Reading the interface of a minibinder for a Kribbella protein

The target is a nuclear transport factor 2 family protein from Kribbella, or possibly one domain of it.

Target sequence: MTTQNKQLVQRALAELIGEGGVAAVEPLLSDDFRHHRPDGLIRDKTEWLNDVGNALDPLKDMKVDILHILSDADHVVLHTHRHLPDDGPSIAVVDIIRLADNRITEAWELLEPLAEADAHLTWWDR

The binder, an 88-residue minibinder with three helices, starts as: NRSLKLTKEQKEKHREKMKKTYDAMMKRLKKFDNEALKEMAKQLKELYDRFMKRYDNNPDATYLDVRAFYYMIIMVFFIGGPSPDAFQ

In silico complex, binder last:
Amino acid sequence: MTTQNKQLVQRALAELIGEGGVAAVEPLLSDDFRHHRPDGLIRDKTEWLNDVGNALDPLKDMKVDILHILSDADHVVLHTHRHLPDDGPSIAVVDIIRLADNRITEAWELLEPLAEADAHLTWWDR
Amino acid sequence: NRSLKLTKEQKEKHREKMKKTYDAMMKRLKKFDNEALKEMAKQLKELYDRFMKRYDNNPDATYLDVRAFYYMIIMVFFIGGPSPDAFQ
Repeated sequence: MTTQNKQLVQRALAELIGEGGVAAVEPLLSDDFRHHRPDGLIRDKTEWLNDVGNALDPLKDMKVDILHILSDADHVVLHTHRHLPDDGPSIAVVDIIRLADNRITEAWELLEPLAEADAHLTWWDR
Repeated sequence: NRSLKLTKEQKEKHREKMKKTYDAMMKRLKKFDNEALKEMAKQLKELYDRFMKRYDNNPDATYLDVRAFYYMIIMVFFIGGPSPDAFQ
């Protein structure tokens, strides 16, 4: 069960950032899918697929490193670093994902910039 | 009044890096003849112009302003844009 959930999340990520795009991800989401943005706003399935679909082409060369993928019961935690080459930013992303019936039903996303992290994360040492 | 404040040299150095990032991300958007991406480019330019106006006119700018810049870029590309109140 937990292995199957991790595999579904890994497949969803691979399809989204690969050749399949939003069309390949859509069937992996439940009809009542909800995405919780880092700012607390919530997007339904249609809204979220539209938002991410608009960004895929300009992010086509993004590199994704999976640092951790953990599961407990019906949740998966996906911890990645994402890097845009050619003076683009790098970010850390944590996705907490809930699954049911072999579908992704809900996600919460946290983002943190890695660019200039030493500058803004070590101010207390000054 | 303590430790987070950028020196004049640091403020200018980060300004140059932030502009490089903005230019690179704008270049990515302009590669495509697509109305949704044109709207993203317009949004990014408006946010950048407002941010830099506030940044340039703030002698007390801090490292948290630098973080806010990069967070703004990330929100546009990865989430569809920050809240309208992000730069009040």

The site spans target helices, strands and loops. It mixes nonpolar residues, including L59, I91, L111 and P113, with charged ones such as R37, D61, E112 and E116. Nothing here is measured in a lab: all structures and outcomes are computed predictions. Each trial alters the best design so far, initially the starting sequence, and is compared with it. Changes are always to the binder.

Trial 1. Binder R2, in the opening loop, has no stable contact, and A24 in helix 1 rests against target D87. Would R2L/A24S hurt how the binder sticks to the target?

Prediction: No, likely no real effect, and neither change is kept. L2 grazes target W123, while S24 stays against D87 and adds a hydrogen bond to the D86 backbone. A new bond need not be a gain, perhaps because water serves these polar groups equally well.

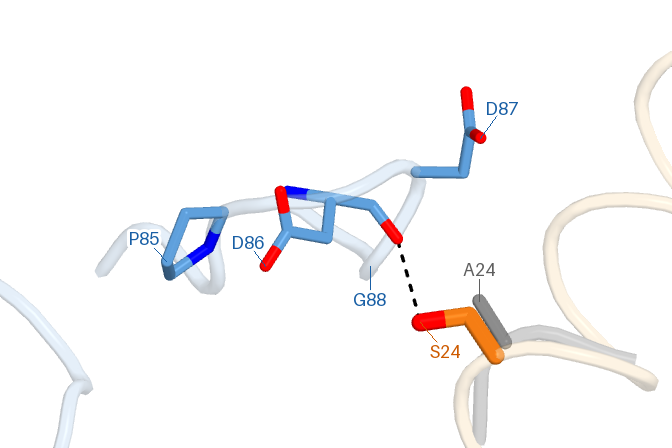
A24S near target P85, D86, D87 and G88, with the old side chain gray, the new one orange and the target's residues blue. Throughout, dashed lines are the polar contacts of just the one model drawn; a bond that most other predictions lack is treated as absent in the text.

Trial 2. Binder R28 in helix 1 forms a salt bridge with target D61, hydrogen-bonds to the backbone of P58 and P85, and lies against L84. Does R28A improve binding?

Prediction: No, binding is expected to decline sharply, so R28 stays. A28 only brushes P58. Arginine's length and charged, hydrogen-donating tip probably tie together target loops that a methyl group cannot span.

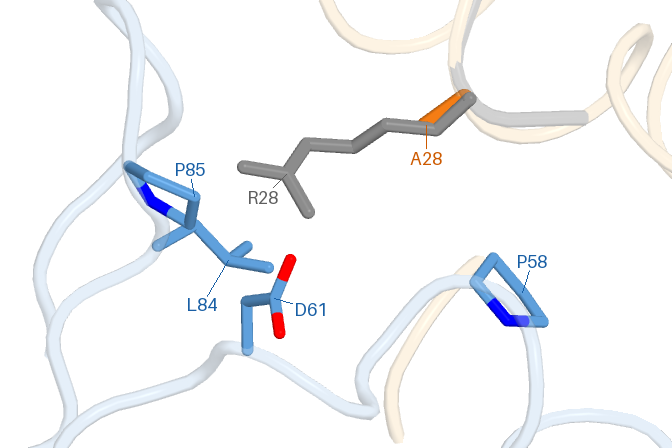
R28A with target P58, D61, L84 and P85.

Trial 3. Binder F77 in helix 3 sits against target L59. Would F77M disrupt binding?

Prediction: No, it enhances modelled binding, and this becomes the best design so far. M77 only lightly touches target A55, P58 and L59, but binder I73 and I74 now reach P89 and M75 reaches P38, while Y70 loses A115. A flexible methionine may let the helix settle better than a rigid ring does.

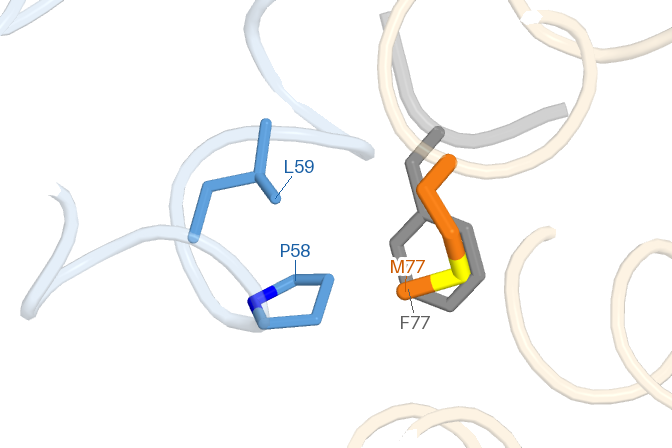
F77M beside target P58 and L59.

Trial 4. In helix 3, binder R67 makes a salt bridge with target E112 and touches P113, while I79 lies against R37, P38 and L111. Would R67V/I79L hurt binding?

Prediction: Yes, it is predicted to hurt, and both changes are dropped. V67 only skims target E116. L79 keeps P38 and L111 and makes a backbone hydrogen bond with R37, while binder M75 loses P38. The missing salt bridge is a plausible cause, since valine cannot pair with an acid, but the two changes are not separated.

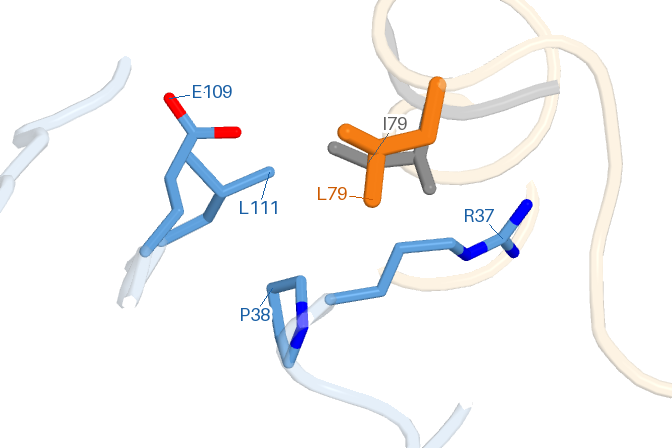
I79L among target R37, P38, E109 and L111.

Trial 5. Binder R2 has no steady partner, and the loop residue N34 just brushes target N54. Does the R2L/N34T version bind better?

Prediction: No, computed binding is on a par, and the pair is set aside. L2 grazes target R126 and T34 holds no lasting contact. Both positions seem too peripheral to matter much.

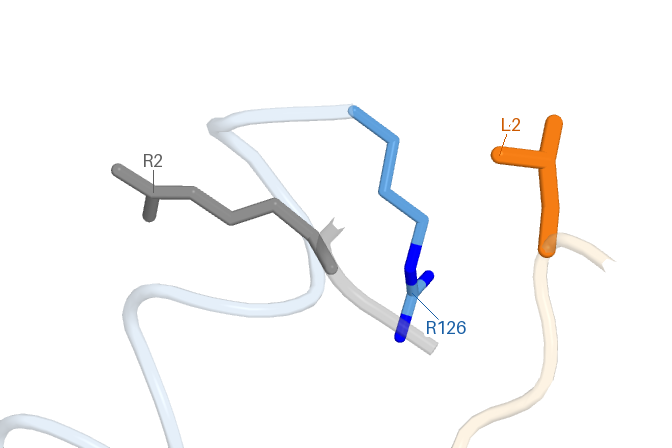
R2L near target R126, with the old binder overlaid on the new pose.

Trial 6. Binder I79 in helix 3 nestles against target R37, P38 and L111. Would I79T disrupt binding?

Prediction: No, modelled binding looks undisturbed, and I79 remains. T79 trades those nonpolar contacts for a hydrogen bond to R37, and binder S83 loses a backbone bond with target D39. The trade appears even, suggesting that this part of the site accepts polar groups too.

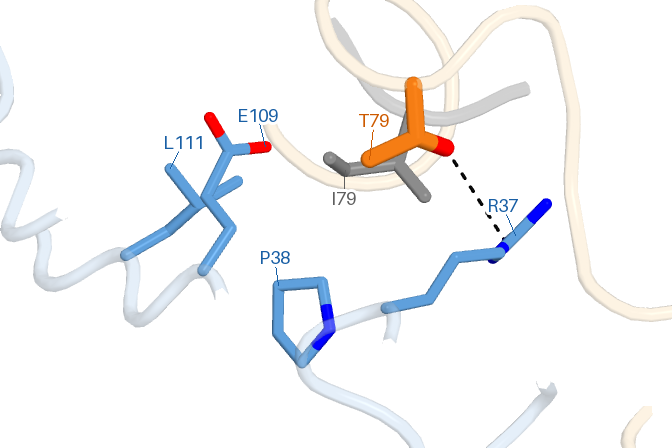
I79T with target R37, P38, E109 and L111.

Trial 7. Binder M40 in helix 2 makes no steady contact, and I79 touches target R37, P38 and L111. Would M40R/I79Y hurt binding?

Prediction: No, it should actually help, and both changes join F77M in the best design so far. R40 hydrogen-bonds to the target's D51 backbone. Y79 lies against H35, R37 and V52 and hydrogen-bonds to E109, although binder G81 loses its backbone bond with R37. Tyrosine's ring and hydroxyl plausibly suit this partly polar patch, and arginine supplies a hydrogen donor that methionine lacks. Neither change can be credited alone.

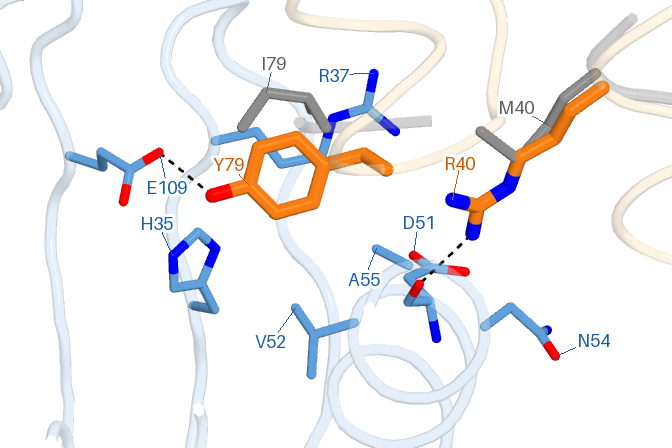
I79Y and M40R with target H35, R37, D51, V52 and E109.

Trial 8. Binder R2 still has no stable partner on the target. Does R2L by itself improve binding?

Prediction: No, predicted binding is much the same, so R2 stays. L2 finds no steady contact either, and a nonpolar side chain presumably offers little without a surface to bury against.

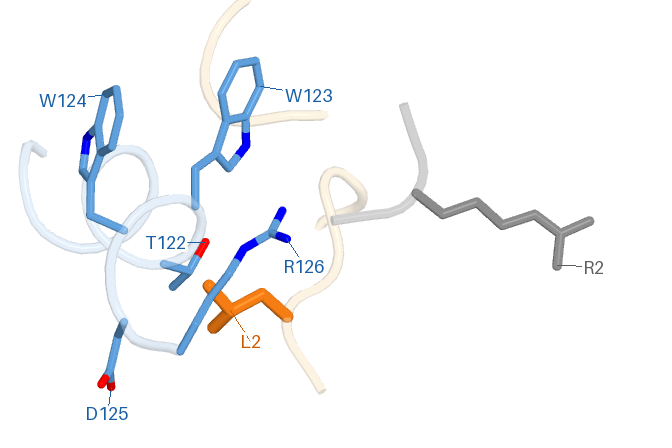
R2L near target residues T122 to R126, with the old binder overlaid on the new pose.

Trial 9. Binder S3 in the opening loop grazes target T122. Y71 in helix 3 hydrogen-bonds to the backbone of P38 and D39 and touches P38, L111 and P113. Would S3V/Y71H disrupt binding?

Prediction: No, binding appears unaffected in the model, and the pair is not kept. The smaller H71 retains only P113, while V3 settles against T122 and W123 and binder G81 regains its bond with R37. Gains may offset losses, or Y71 may matter less than its contacts suggest.

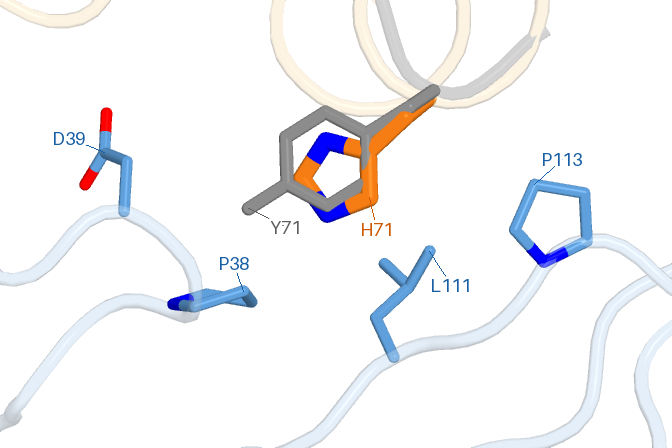
Y71H with target P38, D39, L111 and P113.

Trial 10. Binder K19 in helix 1 has no lasting target contact. Would K19E hurt binding?

Prediction: No, probably no real effect, and K19 stays. E19 has no stable contact either, so the reversed charge is likely felt mainly by solvent.

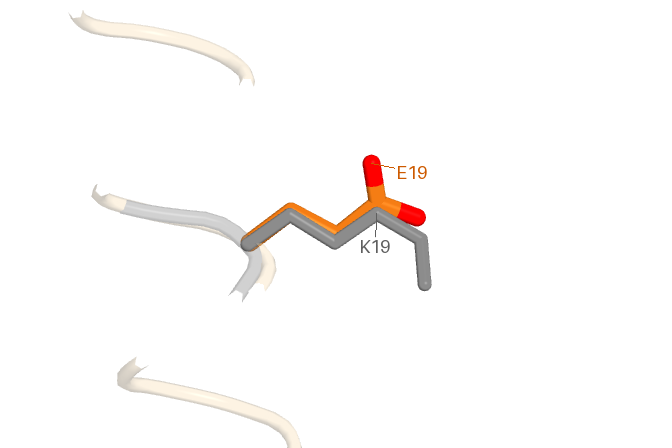
K19E, with no target residue close enough to be drawn.

Trial 11. Two binder loop residues touch the target: L4 against W123, and F32 against D57 and P58. Does L4R/F32T improve binding?

Prediction: No, expected binding is comparable, and neither change is adopted. R4 lies against T122 and T32 only skims D57. Binder R28 swaps its backbone hydrogen bond from target P85 to K60. The interface seems able to adjust to losing both nonpolar side chains.

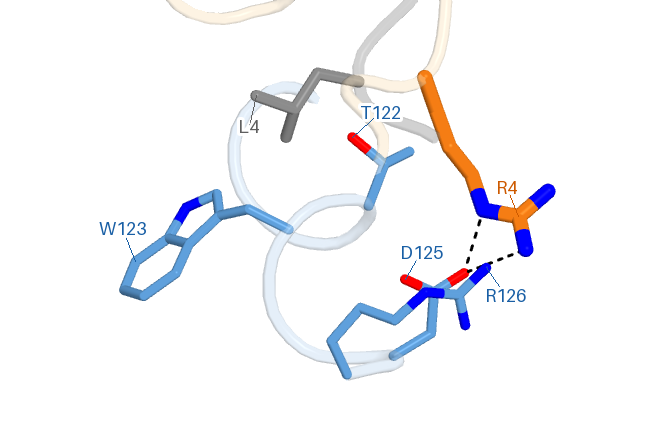
L4R near target T122, W123, D125 and R126.

Trial 12. The ring of binder F32 covers target D57 and P58. Would F32H disrupt binding?

Prediction: No, computed binding holds steady, and F32 is retained. H32 touches the same residues, and binder R28 again shifts its bond from P85 to K60. A more polar ring apparently serves as well here.

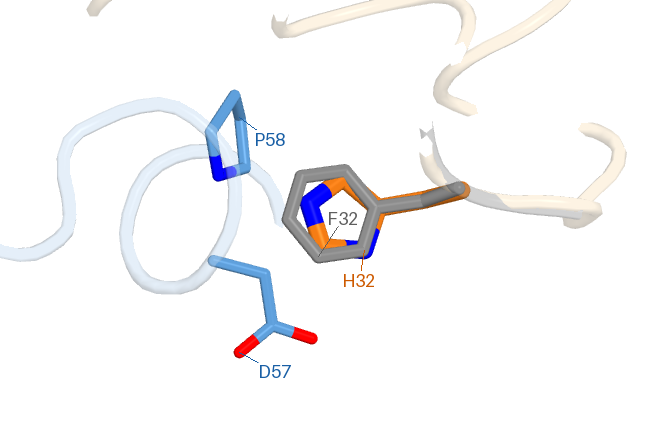
F32H against target D57 and P58.

Trial 13. Binder A24 in helix 1 brushes target D86 and D87, and Y63 in helix 3 rests on A119 and H120. Would A24G/Y63R hurt binding?

Prediction: No, little change is expected, and the pair is left behind. G24 grazes D86. R63 forms salt bridges with target E116 and D118, hydrogen-bonds to T122 and touches A119. The contacts do not explain the lack of a gain, though exposed salt bridges are often worth little and glycine can weaken a helix.

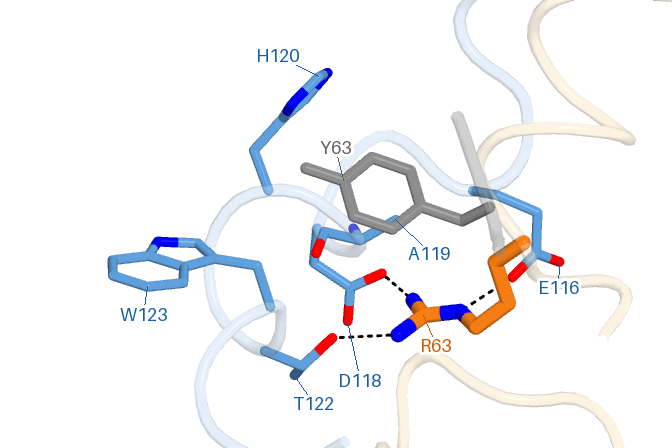
Y63R among target E116, D118, A119, H120 and T122.

Trial 14. Binder S3, in the opening loop, lightly touches target T122. Does S3E improve binding?

Prediction: No, modelled binding is level, so S3 stays. E3 merely brushes W123 and gains no salt bridge. As with valine in trial 9, the position seems tolerant.

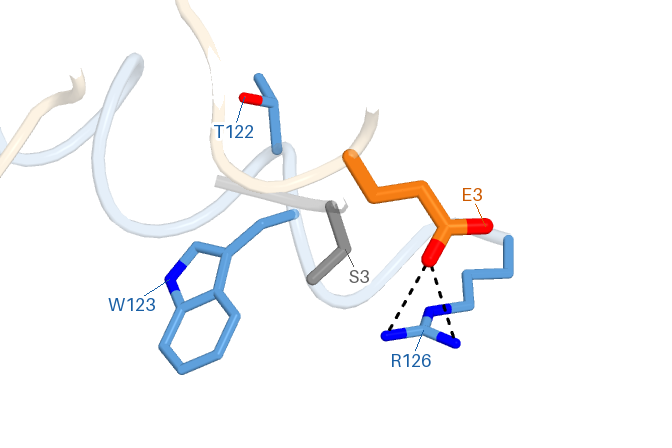
S3E near target T122, W123 and R126.

Trial 15. Binder F32 lies on target D57 and P58, and Y63 on A119 and H120. Would F32N/Y63S disrupt binding?

Prediction: No, predicted binding looks intact, and neither change carries forward. N32 hydrogen-bonds to D57, and S63 touches A119 and bonds to its backbone, so neither ring seems essential. Binder R28 loses its D61 salt bridge and P85 bond while gaining a bond to the K60 backbone. Its value in trial 2 may therefore lie in gripping this region in several ways.

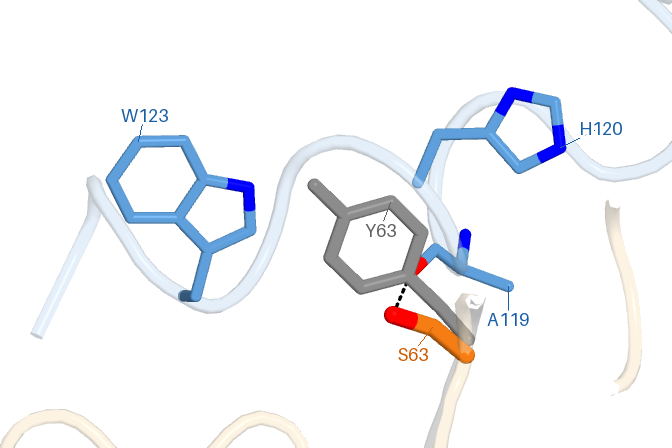
Y63S beside target A119, H120 and W123.

Trial 16. Binder K13 in helix 1 just reaches target E116. Would K13E hurt binding?

Prediction: No, likely no appreciable effect, and K13 remains. E13 has no steady contact, and binder G81 regains its bond with R37. The lysine is probably too loosely engaged with E116 for its charge to count.

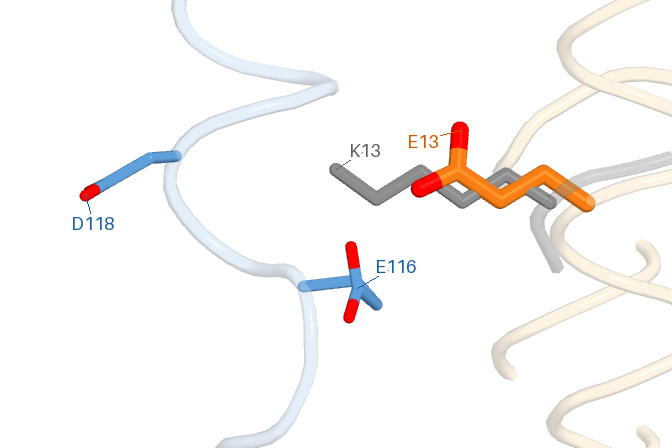
K13E near target E116 and D118.

Trial 17. Binder P82, in the loop after helix 3, grazes target R37. Does P82A improve binding?

Prediction: No, computed binding is about equal, and P82 stays. A82 lightly touches R37 and D39, so proline's rigidity does not appear necessary here.

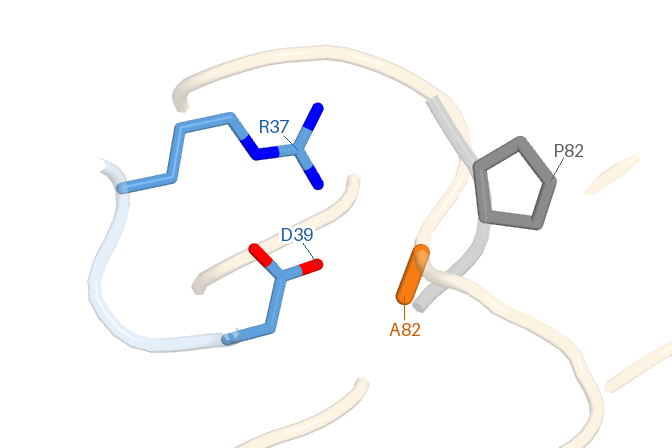
P82A near target R37 and D39.

The best design overall comes from trial 7 and carries M40R/F77M/I79Y. It is predicted to bind better than the start, with a confidently modelled interface.

Final sequence: NRSLKLTKEQKEKHREKMKKTYDAMMKRLKKFDNEALKERAKQLKELYDRFMKRYDNNPDATYLDVRAFYYMIIMVMFYGGPSPDAFQ

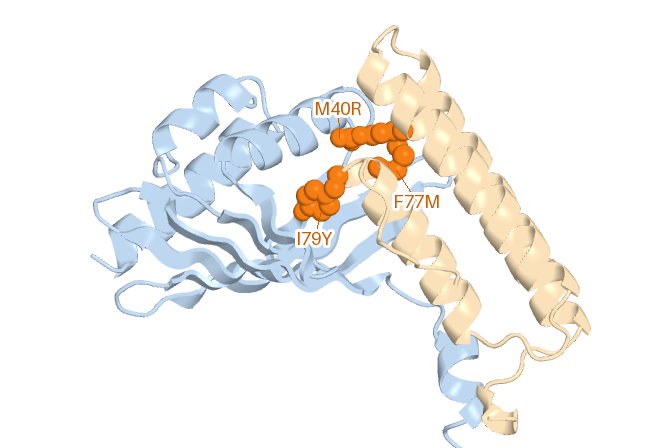
The whole final complex, with the target pale blue, the binder pale orange and the side chains that differ from the start as orange spheres.

The predictions favor a long, positively charged hydrogen donor at binder position 28, facing the target's loops around P58, D61 and P85. In helix 3 they favor flexible methionine over phenylalanine at 77, beside target L59. They also favor tyrosine at 79, reaching target H35, R37, V52 and E109, together with arginine at 40, reaching D51. Binder I74, M75 and F78 supply much of the remaining nonpolar contact, although no trial changes them.

The predictions argue most strongly against shortening R28 to alanine. They also disfavor R67V/I79L, so keeping a positive partner for target E112 is prudent. The substitutions tried at binder positions 2, 3, 4, 13, 19, 24, 32, 34, 63, 71 and 82, many of them in pairs, leave predicted binding about the same, even where they add hydrogen bonds or salt bridges.